User: Two sequences to start. The numbers used here simply count along each chain as shown, so they won't match antibody numbering schemes.
Target, an L,D-transpeptidase family protein from Halocynthiibacter: MSTRDLVVTKWGARFGGRYLPCSIGRSGFTENKQEGDGATPVTPMRILSGFYRPDRISPPPLPFEMKPIGPRDIWSDDITDPLYNHLRKLPEPEYSHEKLRRSDPLYDLVLVTDYNYPNATAGAGSAIFVHIWRKRRYPTEGCIAFERQNLLWILEHWTERSRIAIRP
Binder, the starting nanobody: QVQLVESGGGLVQAGGSLRLSCAASGSILSFRNVGWYRQAPGKERELVAAIQISSGYTYYADSVKGRFTISRDNAKNTVYLQMNSLKPEDTAVYYCAARLIDSKRLYWGQGTQVTVSS

In silico complex, binder last:
């Protein structure tokens, strides 16, 4: 039990004594995550770093690095890519990826977890982020997502000892 | 809707070979990649080999490099896994899975059993 941890369930999350609505993967939780299964992994996680849109948001001071999103920043989700589950930059060869710079607000603030990262096993899942939801409780492909102001509040109270705990 | 059917599994002595087939109900040219996964009892499913359909780029897990070869036949809409120098540790249910070009979702076959006896 720790009020410094973000405890995630399918009904929402608790952090700092508050209940916060959240989104999880469209397939719920899994203990055996695979790329493309749409599920949020059941494992303790840390936040290692993050990205933000400097034209749209200012993150608070944090115990991990936040980098501004560049126009060519992408994240590889291709199981044949030697840099699977890592940041890459365009132009890029034939590997599939998602763009970090988006027209929607989903990645205005993006936190990189340590799920299958930085030492990535191919096919075991990629891009398990914490980010801003599309809309209230709209499911993700495995990420954990919050309303914009709730995510900022989580980060304002995040400490070096804070962890993500998944309770299915 | 994509359907994948694996075949070619069975019982084989250590040191032997098997060739698994993954037949798709439609054109494999619509796929980004196809992977072969395996799951032994009590263990997590793991990717052992994958091929990117457009480029032919391949991936092999360290445990199978040099022994397994993934390939495709676009005309037959089939992806193969040639498994040579089989070991008892290769015993598992083998699944193929495909990712479509415009989707993050995987489509799975039902699996085929491979058993390697000593």
Where does the nanobody sit on the target?

Model: Mostly on target loops. The binding effects discussed here come from computer predictions, as do the structures; nobody has measured them at the bench. In the starting model, binder residues N33, L47 and A50 gather around the target's I79, and L47 and Y59 rest against its A122. Binder Q52 hydrogen-bonds to target D78 and to the backbone of E94, while Y57 lies on Y95 and R32 on S96. From CDR3, R99 forms a salt bridge with D77, K104 forms another with E98, R105 lies against R26, and L106 covers G36. The backbone of framework residue R45 also hydrogen-bonds to Q34.

User: Take N33 in CDR1 first. Is predicted binding impaired by N33L?

Model: Yes, severely, according to the prediction, so the starting design remains the current lead. N33 rests on the target's I79, but the model finds no placement of the L33 variant it can trust, which leaves no new contacts to compare. A plausible reason is that leucine gives up asparagine's polar group at a spot close to the charged D78.

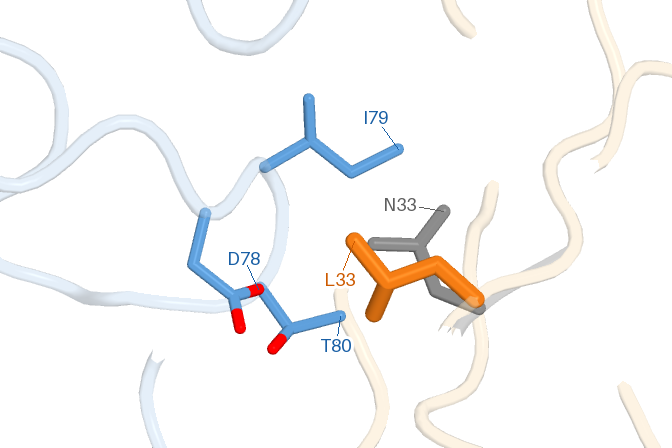
N33L, with the old side chain in gray, the new one in orange and target residues D78, I79 and T80 in blue; the variant is laid onto the earlier design's pose. In every panel, a dashed line is a polar contact in that particular model; the text follows the consensus of the predictions, so the two can differ.

User: What about an acid there? Does predicted binding survive N33D intact?

Model: No, it is predicted to weaken greatly, and the current lead stays. Again the variant has no reliable modelled position, so the loss can't be traced contact by contact. Aspartate is close to asparagine in size but carries a negative charge, and repulsion from the target's D78 is a likely cause.

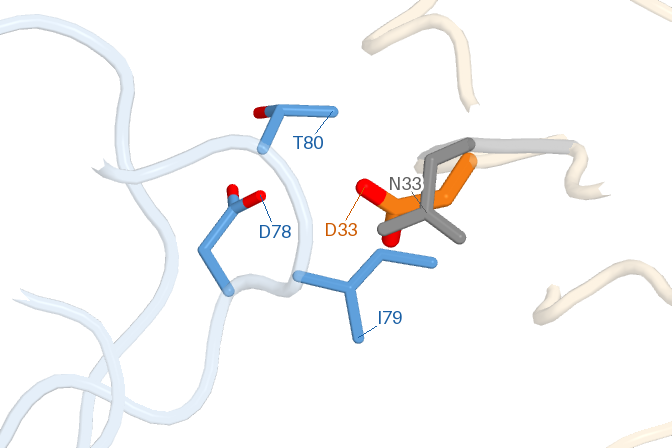
N33D laid onto the earlier design's pose, with target residues D78, I79 and T80.

User: Over to CDR3. What happens to predicted affinity for the target when R105W is introduced into the binder?

Model: Affinity is predicted to fall sharply, and the current lead is unchanged. R105 packs against the target's R26 even though both are positively charged. Removing that like charge might have been expected to help, yet W105 leaves the model without a dependable pose. The contacts don't explain why.

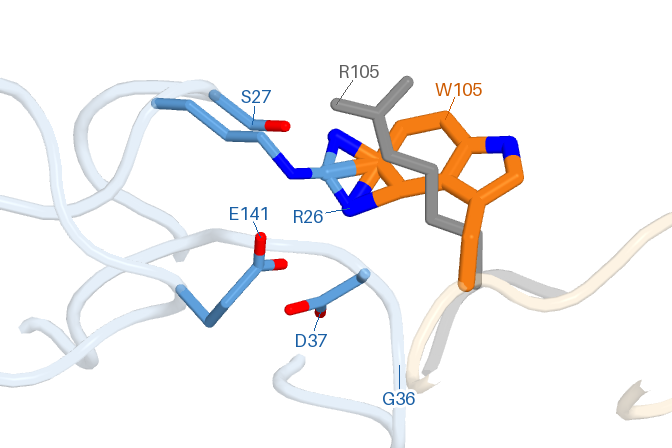
R105W in CDR3, with target residues R26, S27, G36, D37 and E141.

User: Now Q52 in CDR2. Would the Q52N variant be preferred over the current lead for engaging the target?

Model: Yes, it is predicted to bind better, by a clear margin, and becomes the current lead. Q52 hydrogen-bonds to the target's D78 and to the backbone of E94. N52 keeps the E94 bond, exchanges the D78 bond for one to T80, and packs on T80 and Y95. Elsewhere, binder R32 gains hydrogen bonds to the backbones of P93 and E94 and packs on E94, while Y57 leaves Y95. The shorter side chain probably suits this spot because it keeps the same polar amide in a smaller size.

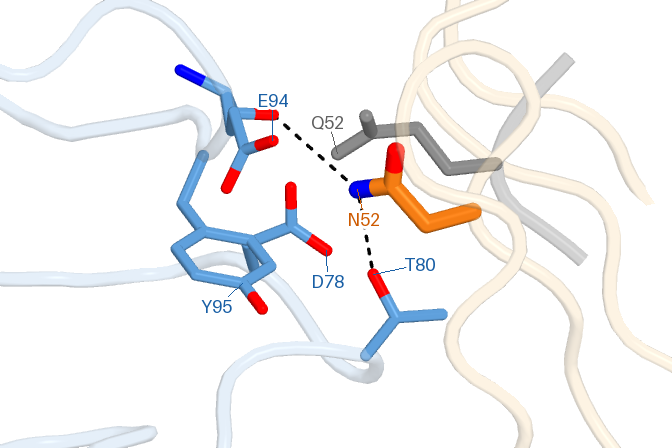
Q52N in CDR2, with target residues D78, T80, E94 and Y95.

User: With N52 in place, back to position 33. Is predicted binding impaired by N33T?

Model: No, it is predicted to be about the same, so N33 stays in the current lead. In this lead N33 hydrogen-bonds to the target's D78 and packs on I79, whereas T33 only grazes both. R32 loses its contacts with P93 and E94, but Y57 now packs on Y95 and Y59 on T80, which may make up the difference. Threonine is small, polar and uncharged, which may be why it is tolerated here when leucine and aspartate were not.

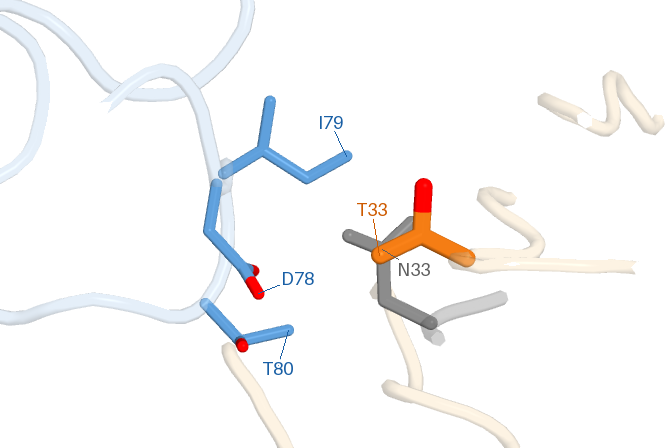
N33T in CDR1, with target residues D78, I79 and T80.

User: Y59 is next, the tyrosine resting on A122. Does predicted binding survive Y59W intact?

Model: No, it is predicted to weaken, and the current lead keeps Y59. W59 still packs on the target's A122, so the direct contact looks unchanged. What disappears is R32's set of contacts with P93 and E94. Tryptophan's extra bulk may disturb the fit nearby, though the contacts don't prove it.

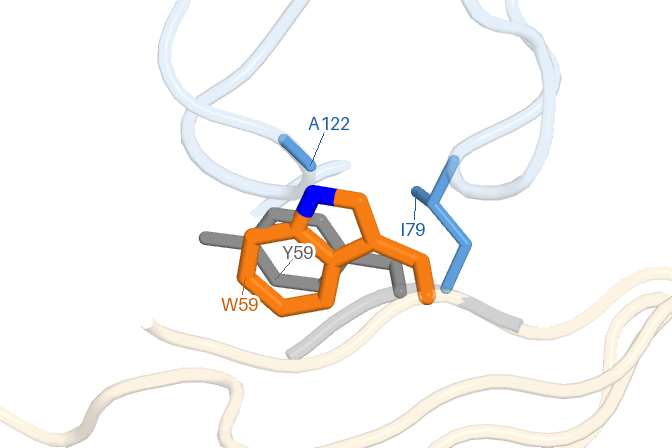
Y59W in CDR2, with target residues I79 and A122.

User: Could position 52 go smaller still? What happens to predicted affinity when N52S is introduced into the binder?

Model: Affinity is predicted to hold steady, so N52 remains in the current lead. The asparagine's hydrogen bonds to T80 and the E94 backbone vanish, and S52 has only a slight contact with T80. R32 also lets go of P93 and E94. In return, Y57 packs on Y95, W108 packs on Q34, and the backbone of L106 hydrogen-bonds to that of G36. Those gains may offset the losses, and serine is at least small and polar.

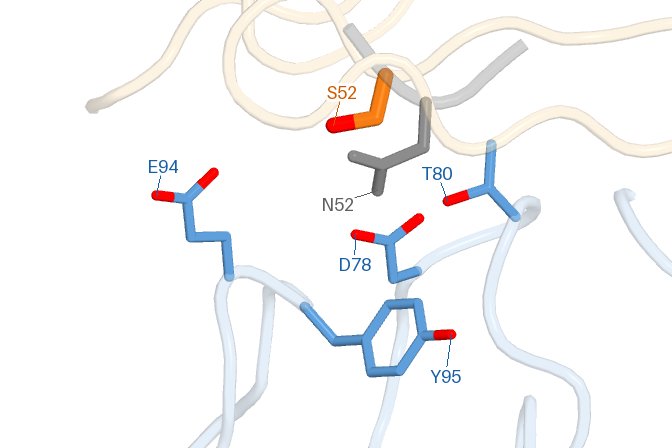
N52S in CDR2, with target residues D78, T80, E94 and Y95.

User: What about the aromatic ring at 57? Would the Y57L variant be preferred over the current lead for engaging the target?

Model: No, the current lead is predicted to bind better. Its Y57 packs on the target's T80 and P82, while L57 packs on Y95 instead, and R32 again loses P93 and E94. Leucine is greasy but has no aromatic ring, and that may make it a poorer partner for this surface.

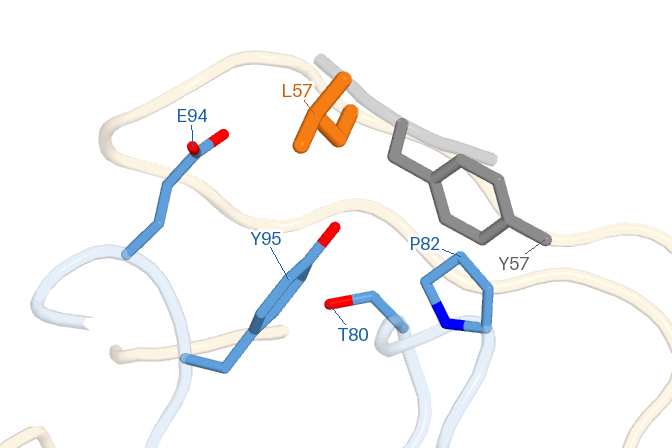
Y57L in CDR2, with target residues T80, P82, E94 and Y95.

User: And a charged residue at 59? Is predicted binding impaired by Y59E?

Model: Yes, badly, in the prediction, and the current lead stands. Y59 packs on the target's A122, but the model can't place the E59 variant with any confidence. A negative charge is a poor match for a small nonpolar alanine, which probably contributes.

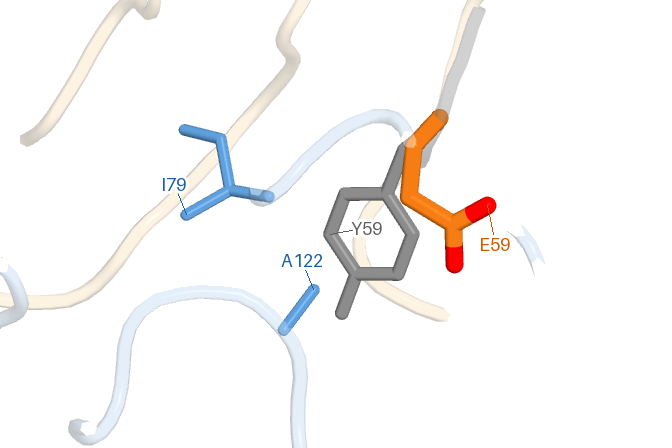
Y59E in CDR2, with target residues I79 and A122.

User: Return to R105, this time with a flexible, uncharged side chain. Does predicted binding survive R105M intact?

Model: No, it is predicted to weaken, so R105 stays in the current lead. The arginine packs on the target's R26, while M105 makes only light contact with R26 and G36. R32 also loses its hydrogen bond to the P93 backbone. Like tryptophan before it, methionine removes the like charge without any predicted benefit; the thinner contact with R26 may be part of the reason here.

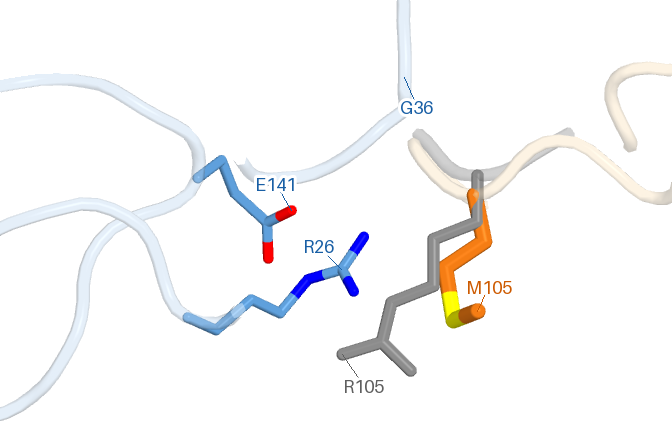
R105M in CDR3, with target residues R26, G36 and E141.

User: Serine has been tried at 52, so how about its larger relative? What happens to predicted affinity when N52T is introduced?

Model: Affinity is predicted to fall steeply, and the current lead is unchanged. N52's contacts with T80, Y95 and the E94 backbone can't be compared with anything, because the variant has no trustworthy pose. Serine carries the same hydroxyl and held steady, so the hydroxyl alone is unlikely to be at fault. Threonine's extra methyl group is the likelier suspect.

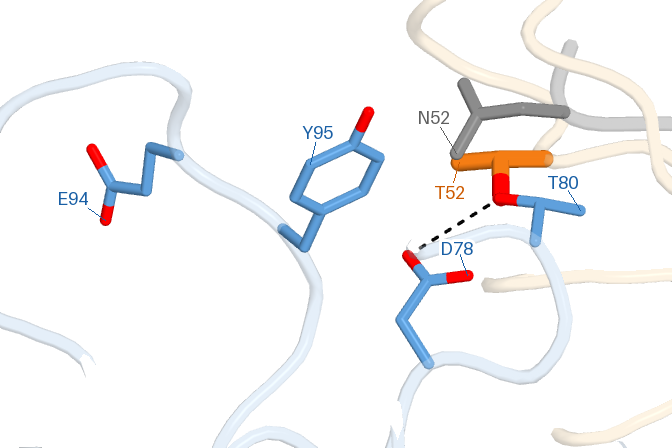
N52T in CDR2, with target residues D78, T80, E94 and Y95.

User: Next door is I51. Would the I51M variant be preferred over the current lead for engaging the target?

Model: No, the current lead is predicted to bind better. Both I51 and M51 make only a glancing contact with the target's T80, and the one listed change elsewhere is that R32 no longer packs on E94. That is thin evidence, and the contacts don't really account for the drop.

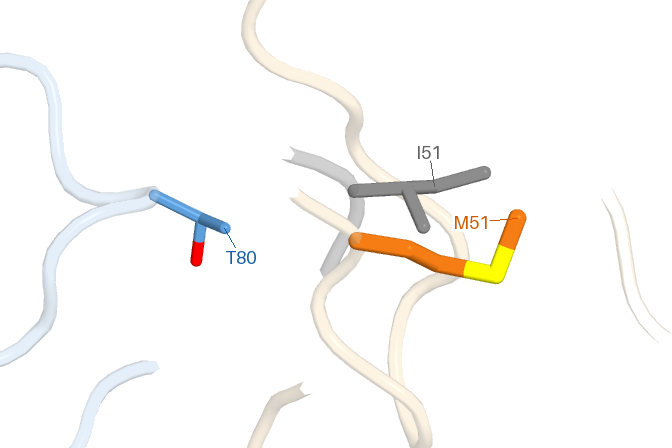
I51M in CDR2, with target residue T80.

User: R32 keeps coming up. Is predicted binding impaired by R32K?

Model: No, it is predicted to be preserved at about the same level, so the current lead keeps R32. The arginine hydrogen-bonds to the backbones of P93 and E94 and packs on E94, Y95 and S96. K32 keeps only the packing on Y95 and S96, while Y57 moves from T80 and P82 onto Y95. Lysine preserves the positive charge, which may be enough here, and the arginine's extra hydrogen bonds don't look essential.

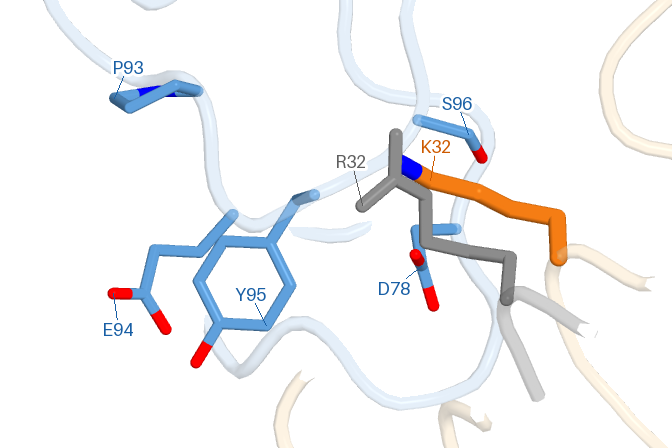
R32K in CDR1, with target residues D78, P93, E94, Y95 and S96.

User: R99 has a salt bridge to lose. Does predicted binding survive R99F intact?

Model: Yes, it is predicted to stay about level, though with no gain, so R99 remains in the current lead. R99 pairs with the target's D77 through a salt bridge and a hydrogen bond to its backbone. F99 packs on G36 instead. R32 gives up P93 and E94 but forms its own salt bridge with D77, and Y57 packs on E94 and Y95. A second arginine answering the same acid could explain why so little changes.

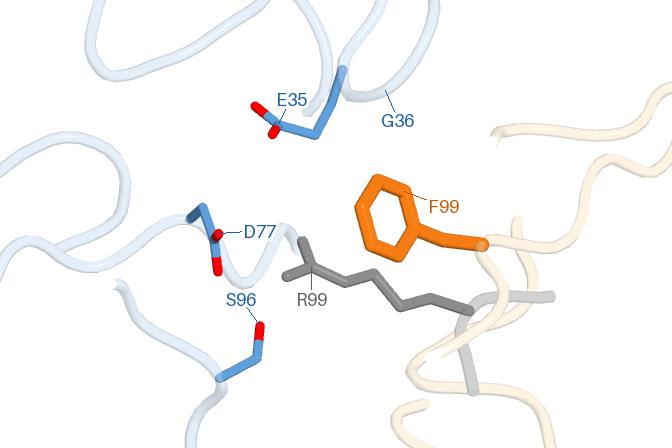
R99F in CDR3, with target residues E35, G36, D77 and S96.

User: L106 sits near G36. What happens to predicted affinity when L106Y is introduced into the binder?

Model: Affinity is predicted to rise by a large margin, and this variant becomes the current lead, now carrying N52 and Y106. L106 has only marginal contact with the target's E35 and G36, while Y106 packs on both and also on I79. Y57 gains Y95, although R32 loses its hydrogen bond to the P93 backbone and its packing on E94 and Y95. The larger aromatic side chain probably helps by covering more of the surface.

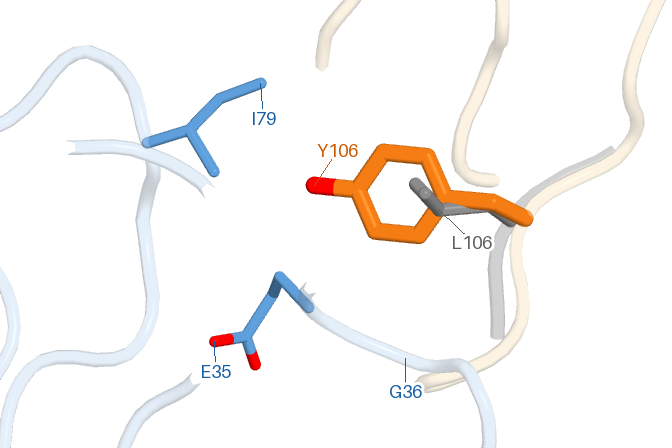
L106Y in CDR3, with target residues E35, G36 and I79.

User: Does the new background change the picture at 33? Would the N33L variant now be preferred over the current lead?

Model: No, the current lead is predicted to bind far better. This time the variant can be placed: L33 packs on the target's D78, where N33 packs on I79. Y59 gains T80, but N52 loses its packing on T80 and Y106 its packing on I79. A nonpolar side chain against a charged aspartate is a poor pairing, which fits the earlier result for the same edit.

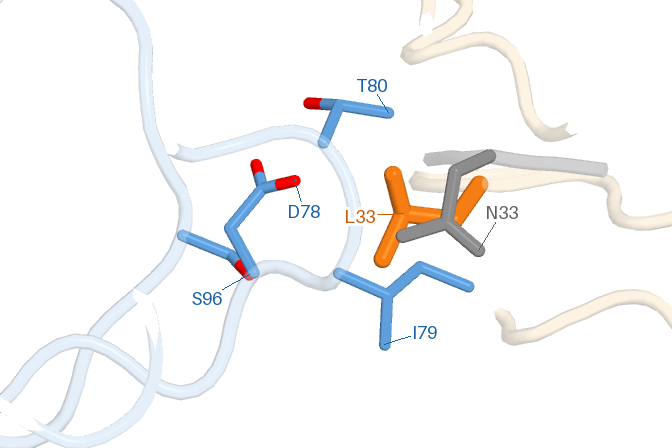
N33L in the Y106 background, with target residues D78, I79, T80 and S96.

User: And at the edge of CDR2, is predicted binding impaired by S54R?

Model: No, it is predicted to be essentially preserved, but without improvement, so S54 stays. S54 just brushes the target's E94, and R54 just brushes P93 and E94. An arginine near a glutamate might have formed a salt bridge, but none is modelled, which fits the flat result.

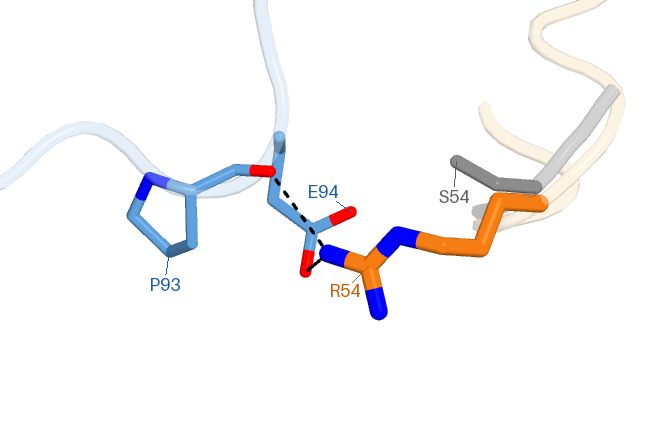
S54R in CDR2, with target residues P93 and E94.

User: Which design finishes as the overall best?

Model: The one with Q52N+L106Y, predicted to bind far better than the starting nanobody.
Final binder: QVQLVESGGGLVQAGGSLRLSCAASGSILSFRNVGWYRQAPGKERELVAAINISSGYTYYADSVKGRFTISRDNAKNTVYLQMNSLKPEDTAVYYCAARLIDSKRYYWGQGTQVTVSS
In its model, N52 hydrogen-bonds to D78 and the E94 backbone and packs on T80, while Y106 covers E35, G36 and I79. The salt bridges from R99 to D77 and from K104 to E98 are both present.

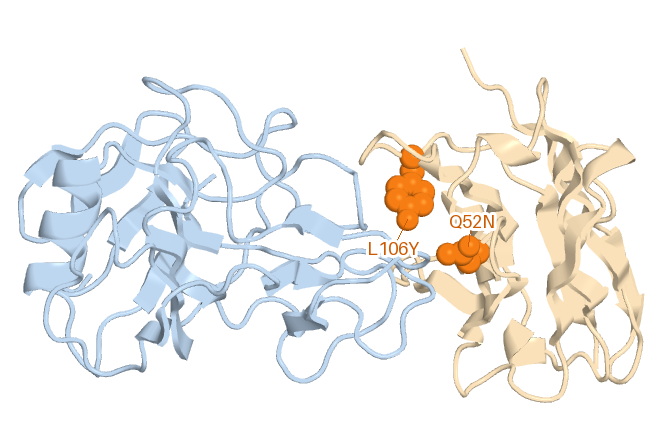
The whole final complex, with the target in pale blue, the binder in pale orange, and the side chains that differ from the start, N52 and Y106, as orange spheres.

User: So what does this target want from a binder?

Model: The predictions favor a broad aromatic side chain at 106, lying over E35, G36 and I79; tyrosine is the only replacement tried there, so other aromatics remain open. At 52 they favor a small polar residue. Asparagine is preferred to glutamine, serine holds level with asparagine, and threonine is best avoided. Position 33, beside D78 and I79, calls for something small, polar and uncharged: asparagine or threonine, not leucine or aspartate.

In CDR2, tyrosine is favored at 57 over leucine, and at 59, against A122, over tryptophan and especially glutamate. Isoleucine at 51 is preferred to methionine, for reasons the contacts leave unclear. Arginine is worth keeping at 105 despite the nearby R26, since both uncharged replacements are predicted to do worse.

Some positions are more forgiving. Lysine can stand in for arginine at 32, and phenylalanine for arginine at 99, perhaps because R32 can reach D77 instead. Arginine at 54 adds nothing noticeable. L47, A50 and K104 also make contacts in the final model, but none of them was varied, so their importance is an inference from the structure alone.